# Minibinder variants against a C-type lysozyme inhibitor domain protein

The target was a C-type lysozyme inhibitor domain-containing protein from Alphaproteobacteria.

Target sequence: MAPLALSACASTQTVLSRPATEVYRTDLSVNKVAFCLANKNNVAVLDQDDGAKIVLLKNGYRAVSKAFTIYPDGRGSRVEVRDGFKTLGGIWKQCVLPARGA

Starting minibinder sequence: SNIIVLAAQETDDYIIIQVEYIENGKKKYAIIAILKKSVGSDGSFTLNPKDVGMHIFGEDDEDYNDNPEPPPPKSKKEIELAKLALRAYLQ

The two are predicted to dock like this:
């Protein structure tokens, strides 16, 4: 049986199986959030059958540092963040914060 | 010293371990990548520096470290940290 997100990597499955570390809601559409996250990190977006999208931030050793699952939520999105590693900040927050994201 | 394993992942070629430890009274984090074939099938731990990547950061170092890229260790002390991390992960 194929993994959920077409991920072939054990690292991806491991991180995606964890509880969400943070959850954000935004007025941006799923496509806009996914594009922002993927574009800032030069990574691909994975489409899910339920309309959700997954963005994976991987390092050069192919380990996932953060995973984002982006669900439709009305006209906007609900973003679940899962940490592969503890980090101290993130430019990704610009993609999920409402209103004042610079 | 006491180290705490915060996270671990395995990829095709690497074991990647994050630890937390105290150095000079300050909390530090290390993300350590270890080439799987450098770990002996009998459980022995012979870590060649060329087979290890290690990124160390503190609570105050960087606000935007989404995706740290572990460079090779620079000292024998860093190699010993990698050995301790691997041992803690495997127990």
């Amino acid at each position: 049986m194929a993994p959920l997100a077409l991920s072939a990597c054990a690292s991806t499955q491991t991180v995606l199986s964890r509880p969400a570390t943070e959850v954000y809601r935004t007025d941006l559409s799923v496509n806009k959030v996914a594009f922002c996250l993927a574009n800032k990190n030069n990574v691909a977006v994975l489409d899910q059958d339920d309309g959700a999208k997954i963005v994976l931030l991987k390092n050069g050793y192919r380990a996932v540092s953060k995973a984002f699952t982006i669900y439709p939520d009305g006209r906007g999105s609900r973003v679940e963040v899962r940490d592969g590693f503890k980090t101290l900040g993130g430019i990704w927050k610009q993609c999920v914060l409402p209103a004042r994201g610079a | 010293s006491n180290i705490i394993v915060l996270a671990a992942q395995e990829t095709d070629d690497y074991i990647i371990i994050q630890v937390e430890y105290i150095e000079n009274g300050k909390k530090k984090y290390a993300i350590i990548a270890i080439l799987k074939k450098s770990v002996g099938s009998d459980g022995s731990f012979t870590l060649n520096p060329k087979d290890v990547g290690m990124h160390i950061f503190g609570e105050d170092d960087e606000d935007y470290n989404d995706n740290p890229e572990p460079p090779p260790p620079k000292s024998k002390k860093e190699i010993e940290l990698a050995k301790l991390a691997l041992r803690a992960y495997l127990q």

All structures and binding effects described here were predicted by computation, and none was measured.

## Round 1: T11G

In the starting design, which was the first template, loop residue T11 rested against target A63. Following T11G, the complex showed severely impaired predicted binding, and the replacement was dropped. The variant could not be placed reliably on the target, so its contacts were unknown. Glycine has no side chain and frees the backbone, which may have both removed the packing and loosened the loop.

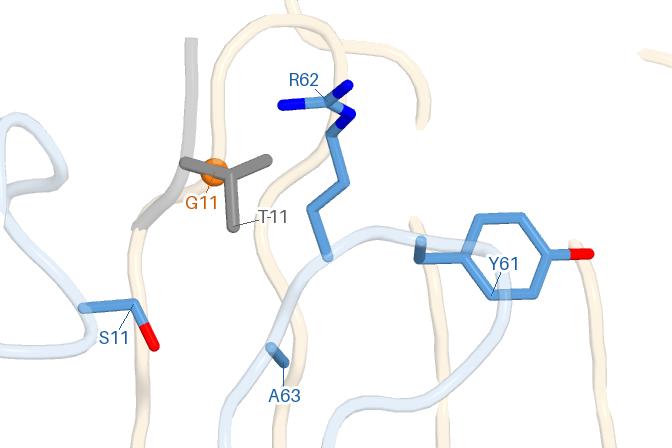
T11G laid onto the template's pose, with the old side chain in gray, the new residue in orange and target S11, Y61, R62 and A63 in blue. Only one of the repeated predictions is pictured each time, with dashes for its possible hydrogen bonds; some don't hold up in repeat predictions, and the text doesn't count them.

## Round 2: D63N

Binder loop residue D63 only grazed target L88, G89 and G90. Per the model, D63N probably did not alter affinity, and the template stood. N63 made no lasting contact, while binder Y64 came to lie against target T87. The negative charge at this peripheral position seemed dispensable.

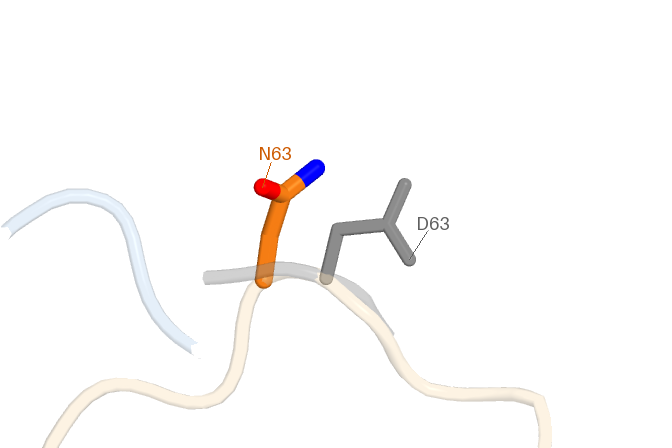
D63N, with the old binder laid onto the new pose and no target residue close enough to draw.

## Round 3: G58V

G58, on the binder's fourth strand, had only marginal contact with target L88. Set against the template, the G58V variant was indistinguishable in predicted binding and was not kept. V58 had no consistent target partner. Binder Y64 gained contact with target N59 while binder Y29 lost contact with target K86, changes that may have offset each other.

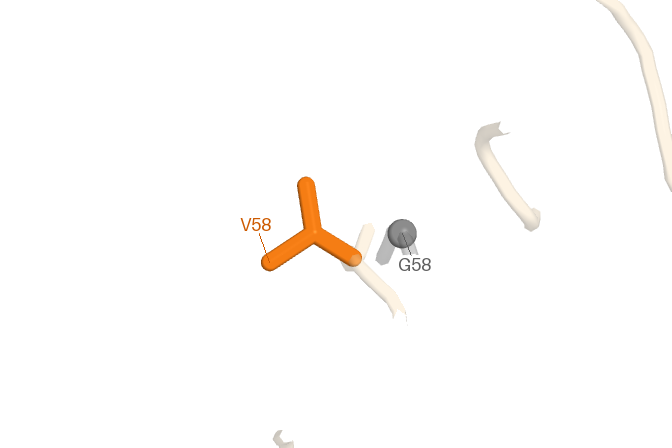
G58V, with no target residue near enough to show.

## Round 4: I16V

I16, on the binder's second strand, sat against target A63 and F85. I16V was expected to strengthen the complex, and this variant became the template. V16 touched the same two residues, so the contacts did not explain the gain. Valine keeps the branched, nonpolar character that suits a strand facing such a patch, and it may have fitted more easily in this template.

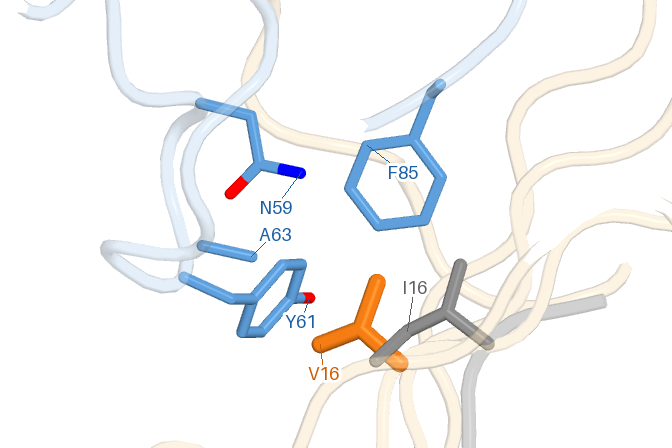
I16V beside target N59, Y61, A63 and F85.

## Round 5: N67E

Binder loop residue N67 lay against target K58 and N59 and hydrogen-bonded to their backbone. In a word, the predicted effect of N67E was neutral, and the template kept asparagine. E67 merely brushed target G60, while the backbone of binder E10 gained a hydrogen bond to target S11. Either the asparagine's bonds contributed little or the new bond made up for them.

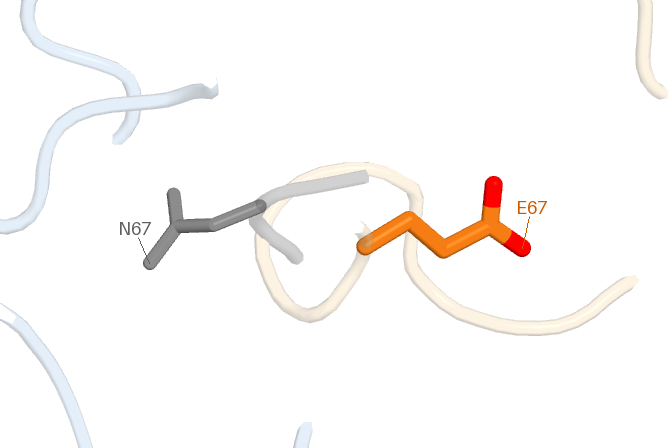
N67E, with the old binder overlaid on the new pose and no target residue in drawing range.

## Round 6: Y29E

Y29, on the binder's third strand, leaned on target K86 and L88. Following Y29E, the modelled complex showed impaired binding, so tyrosine stayed. E29 formed a salt bridge with target K86 but no longer reached L88. Binder D61 picked up contact with that leucine, and binder L6 lost contact with the lysine. The charge pair apparently could not replace a broad ring lying against the nonpolar parts of these side chains.

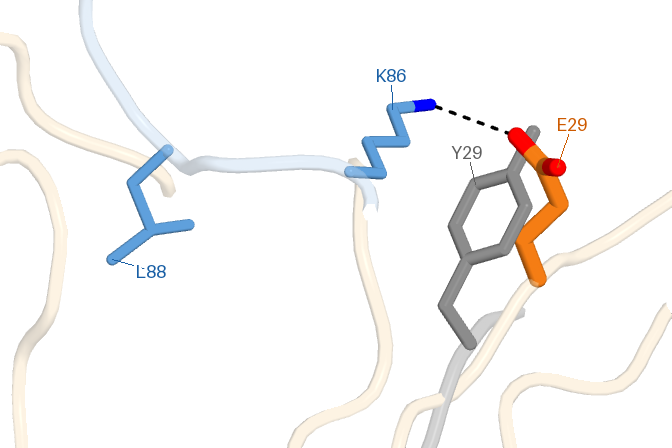
Y29E with target K86 and L88.

## Round 7: A33D

A33, on the binder's third strand, was tucked against target Y61. Per the model, A33D probably lowered affinity sharply, and it was discarded. D33 still touched target Y61 and hydrogen-bonded to target N59, but the binder shifted. Binder D66 gained a hydrogen bond to target S65, while the backbone of binder P70 lost its bond to target Y61. A larger, charged group beside the ring probably disturbed the fit more than the new bonds could repay.

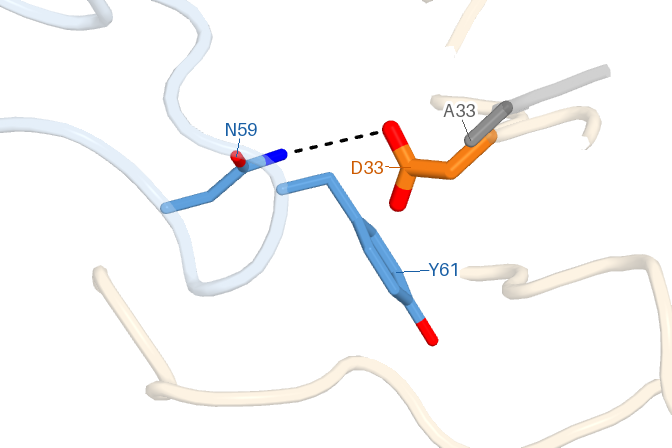
A33D with target N59 and Y61.

## Round 8: Y89T

Y89, in the binder's helix, had no persistent contact with the target. Compared with the template, the Y89T variant was predicted to bind about equally well and was not adopted. T89 skimmed target A5, binder L90 settled against the same residue, and binder A8 met target C9. The backbone bond from binder P70 to target Y61 was lost again, suggesting that this loss alone did not account for round 7.

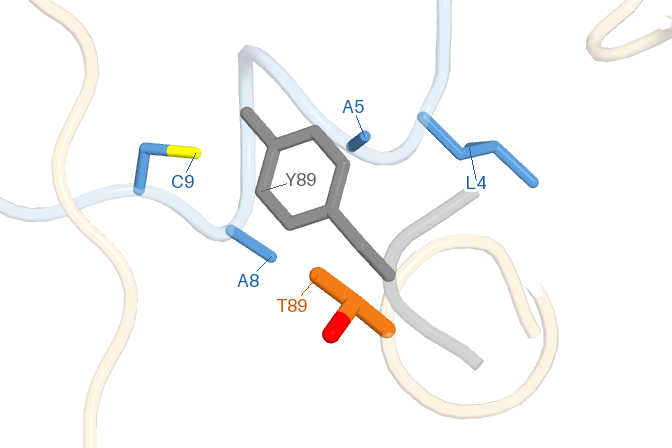
Y89T with target L4, A5, A8 and C9.

## Round 9: A33L

The methyl group of binder A33 lay against target Y61. A33L was expected to weaken the complex greatly, and the template was unchanged. No dependable binding arrangement emerged. Because leucine is uncharged and would ordinarily suit an aromatic neighbour, the result pointed to a lack of room at this position.

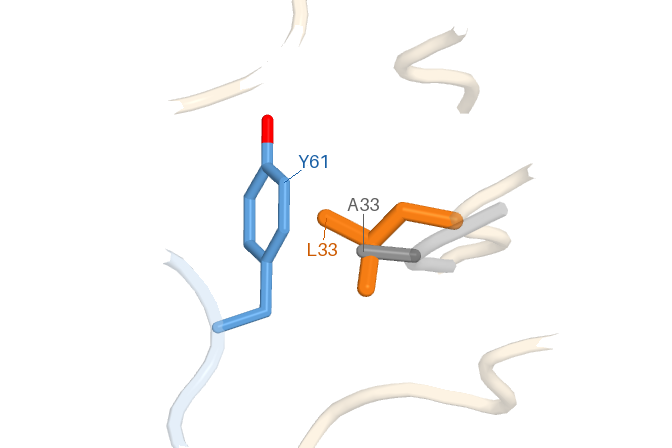
A33L next to target Y61.

## Round 10: A7L

A7, on the binder's first strand, contacted target F85. The computed effect of A7L could be summed up as neutral, and alanine was retained. L7 still met target F85. Nearby, the backbone of binder A8 gained a hydrogen bond to target R18, and binder Q9 gained packing with target V15 and a bond to the backbone of target G84. The position seemed to have room for extra bulk without rewarding it.

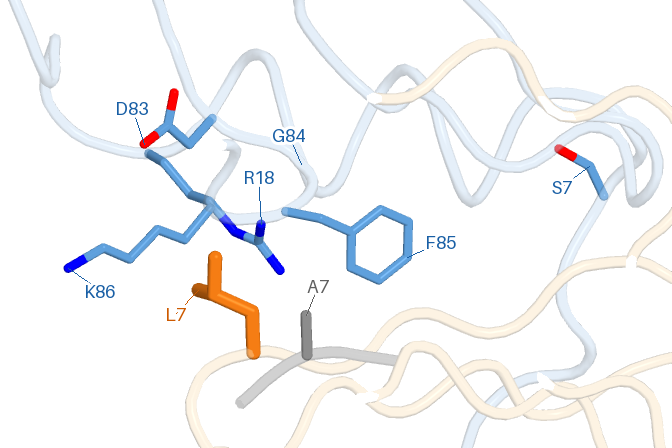
A7L among target S7, R18, D83, G84, F85 and K86.

## Round 11: Y29W

Binder Y29 lay across target K86 and L88. Following Y29W, the complex showed essentially unchanged predicted binding, and the template stood. W29 kept the contact with target K86 but not L88. Taken with round 6, this suggested that an aromatic surface against the lysine mattered more than which ring supplied it.

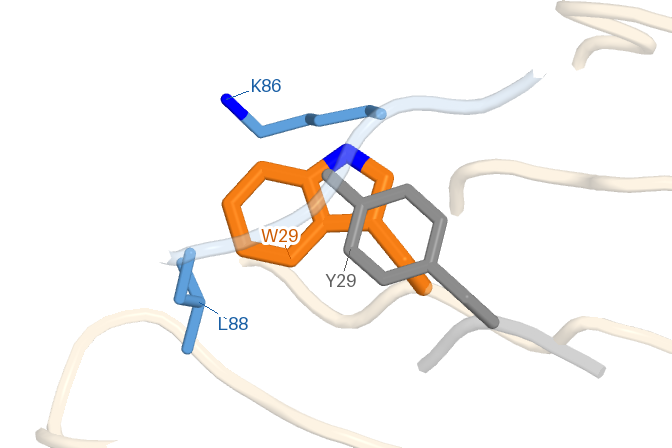
Y29W with target K86 and L88.

## Round 12: P68K

Binder loop residue P68 shared a backbone-to-backbone hydrogen bond with target G60. Per the model, P68K probably lowered affinity, so proline stayed. K68 made only glancing contact with that glycine, and the binder moved on the target. Binder N67 gained contact with target N42, but binder Q9 and V16 lost their packing with target V64 and A63, respectively. Proline's rigidity may have held the loop in a shape that helped seat the rest of the interface.

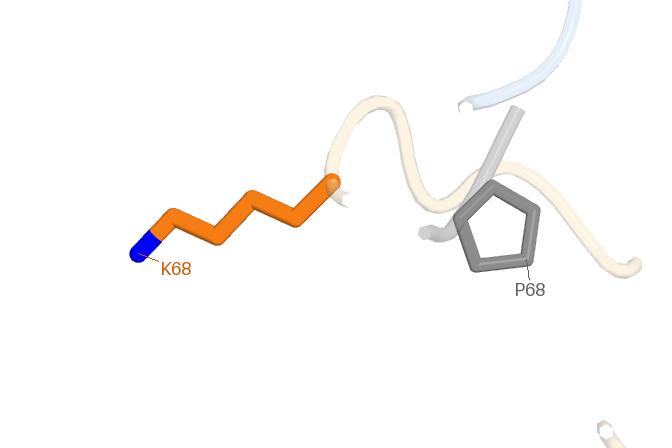
P68K, with the old binder laid onto the new pose and no target residue near enough to draw.

## Round 13: L35P

L35, on the binder's third strand, had no stable contact with the target. Set against the template, the L35P variant was superior in predicted binding and was carried forward, giving I16V+L35P. P35 had no stable target contact either, so the contacts offered no explanation. Proline often disrupts strands, but here it might have favored a useful local backbone shape.

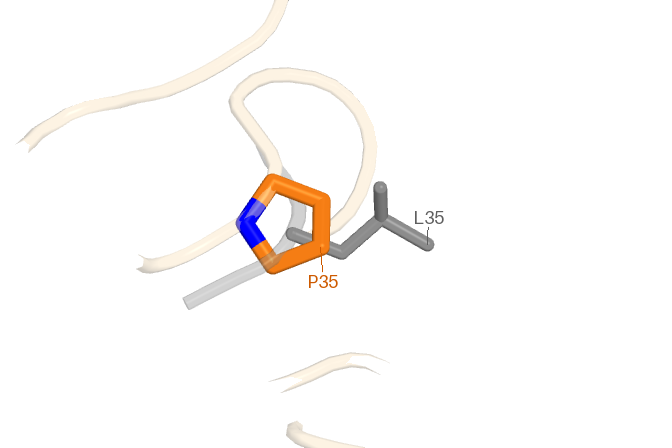
L35P, with no target residue in drawing range.

## Round 14: P70L

Binder loop residue P70 rested on target Y61 and hydrogen-bonded to it through the binder backbone. P70L was expected to strengthen the complex, and the template became I16V+L35P+P70L. L70 preserved both interactions. Elsewhere, binder Y29 gained contact with target L88, and binder Y64 formed a backbone-to-backbone bond with target I91. Leucine may have fitted the tyrosine ring better, or allowed the loop to settle closer to the target.

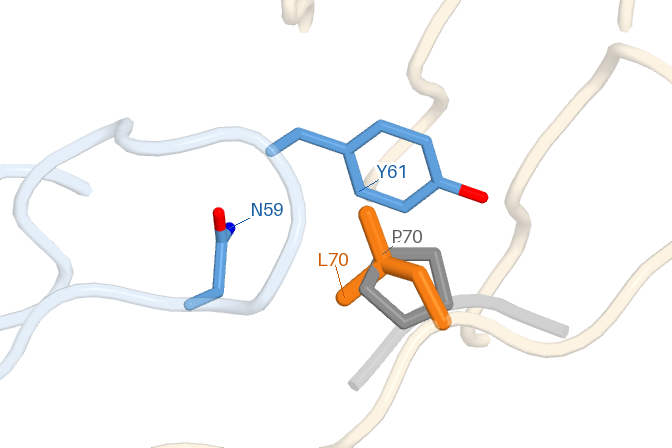
P70L with target N59 and Y61.

## Round 15: A33R

Binder A33 still sat against target Y61 in the updated template. In short, A33R was predicted to be far worse, and it was rejected. The model found no trustworthy placement for the variant. Acidic, nonpolar and basic replacements had now all fared badly here, so their shared feature, being larger than alanine, was the likeliest cause.

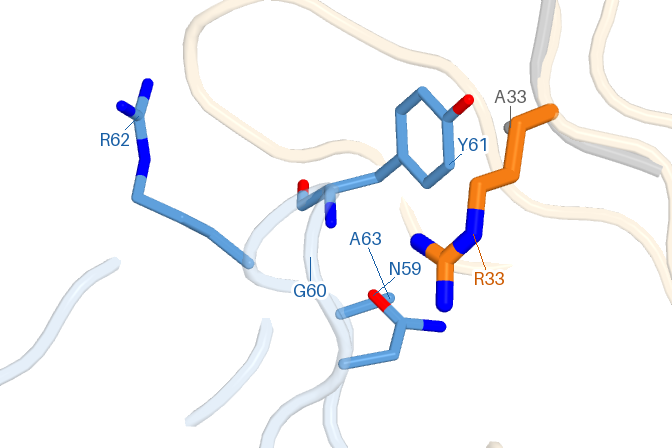
A33R laid onto the template's pose, with target N59, G60, Y61, R62 and A63.

## Round 16: V16I

Binder V16 contacted target A63 and F85, and V16I restored the starting residue. Following this replacement, modelled binding was about unchanged, and valine remained in the template. I16 touched the same pair. The advantage of valine in round 4 may therefore have depended on the surrounding sequence, since either residue served once P35 and L70 were present in the binder.

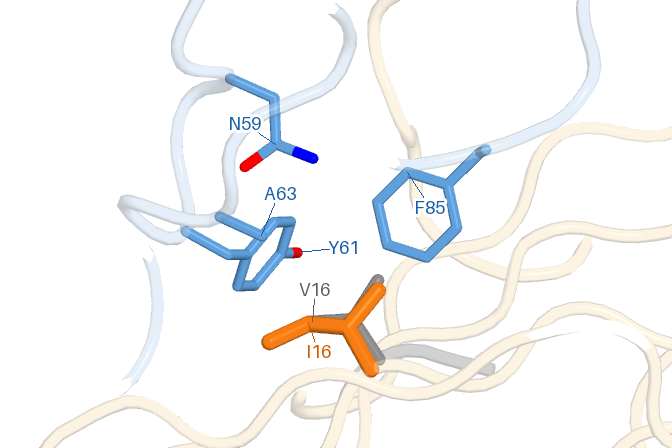
V16I beside target N59, Y61, A63 and F85.

## Round 17: L70W

Binder L70 lay against target Y61, with its backbone hydrogen-bonded to that residue. Per the model, L70W probably lowered affinity, and leucine was kept. W70 retained both interactions and also reached target N59. However, binder Q9 lost contact with target V15, binder Y64 lost its backbone bond to target I91, and binder D66 lost contact with target G90. Accommodating the bulky ring probably cost more across the interface than it added locally.

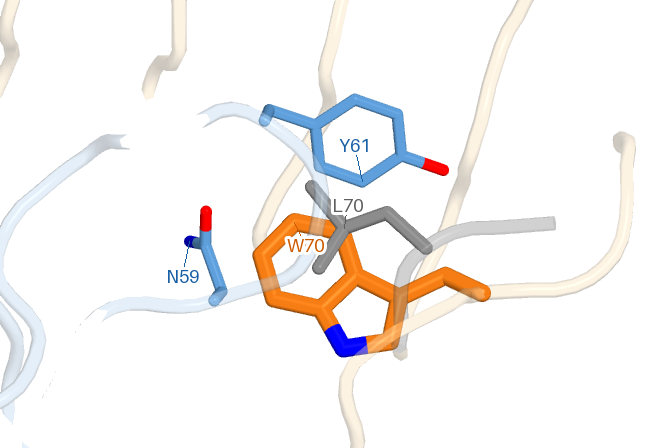
L70W with target N59 and Y61.

## Final design

The best design overall was I16V+L35P+P70L. It ranked far above the start in predicted binding, and its interface was modelled with confidence.

Final sequence: SNIIVLAAQETDDYIVIQVEYIENGKKKYAIIAIPKKSVGSDGSFTLNPKDVGMHIFGEDDEDYNDNPELPPPKSKKEIELAKLALRAYLQ

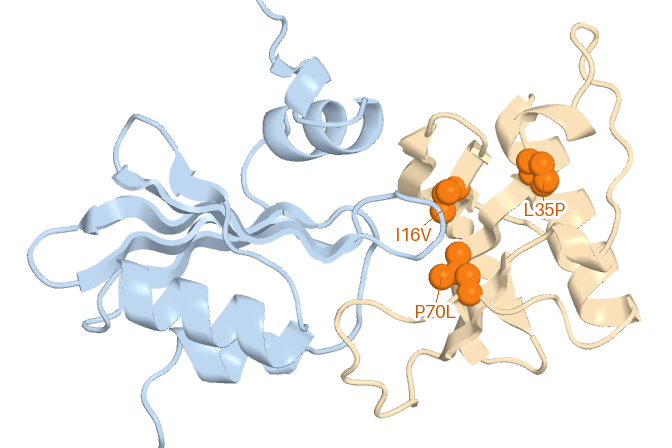
The whole final complex, with the target in pale blue, the binder in pale orange and the side chains of I16V+L35P+P70L as orange spheres.

## What this target wants from a binder

The predictions favored a close, uncharged fit around target Y61, supplied by binder Y14, A33 and L70. Position 33 needed to stay small. At position 70, leucine did better than either proline or tryptophan. Binder T11 bonded to the backbone of target Y61 and lay against target R62 and A63, and it was strongly preferred to glycine.

Around target A63 and F85, the predictions favored a branched nonpolar residue at binder position 16, with valine at least as good as isoleucine. Binder I31, Q9 and Q18 also covered F85, and the two glutamines bonded to the target backbone at V64 and K86, respectively. An aromatic residue at binder position 29 suited target K86, while binder F57 met target L88. In the binder loop, Y64 and D66 bonded to the target backbone around I91, and N67 engaged target K58 and S65, although glutamate had been tolerated there. Binder positions 9, 14, 18, 31, 57, 64 and 66 were never varied, so their roles rested on modelled contacts alone.

The predictions also favored proline at binder positions 35 and 68, possibly for backbone shape. They argued against glycine at 11, glutamate at 29, side chains larger than alanine at 33, lysine at 68 and tryptophan at 70, even where the replacement brought a new hydrogen bond, salt bridge or packing contact.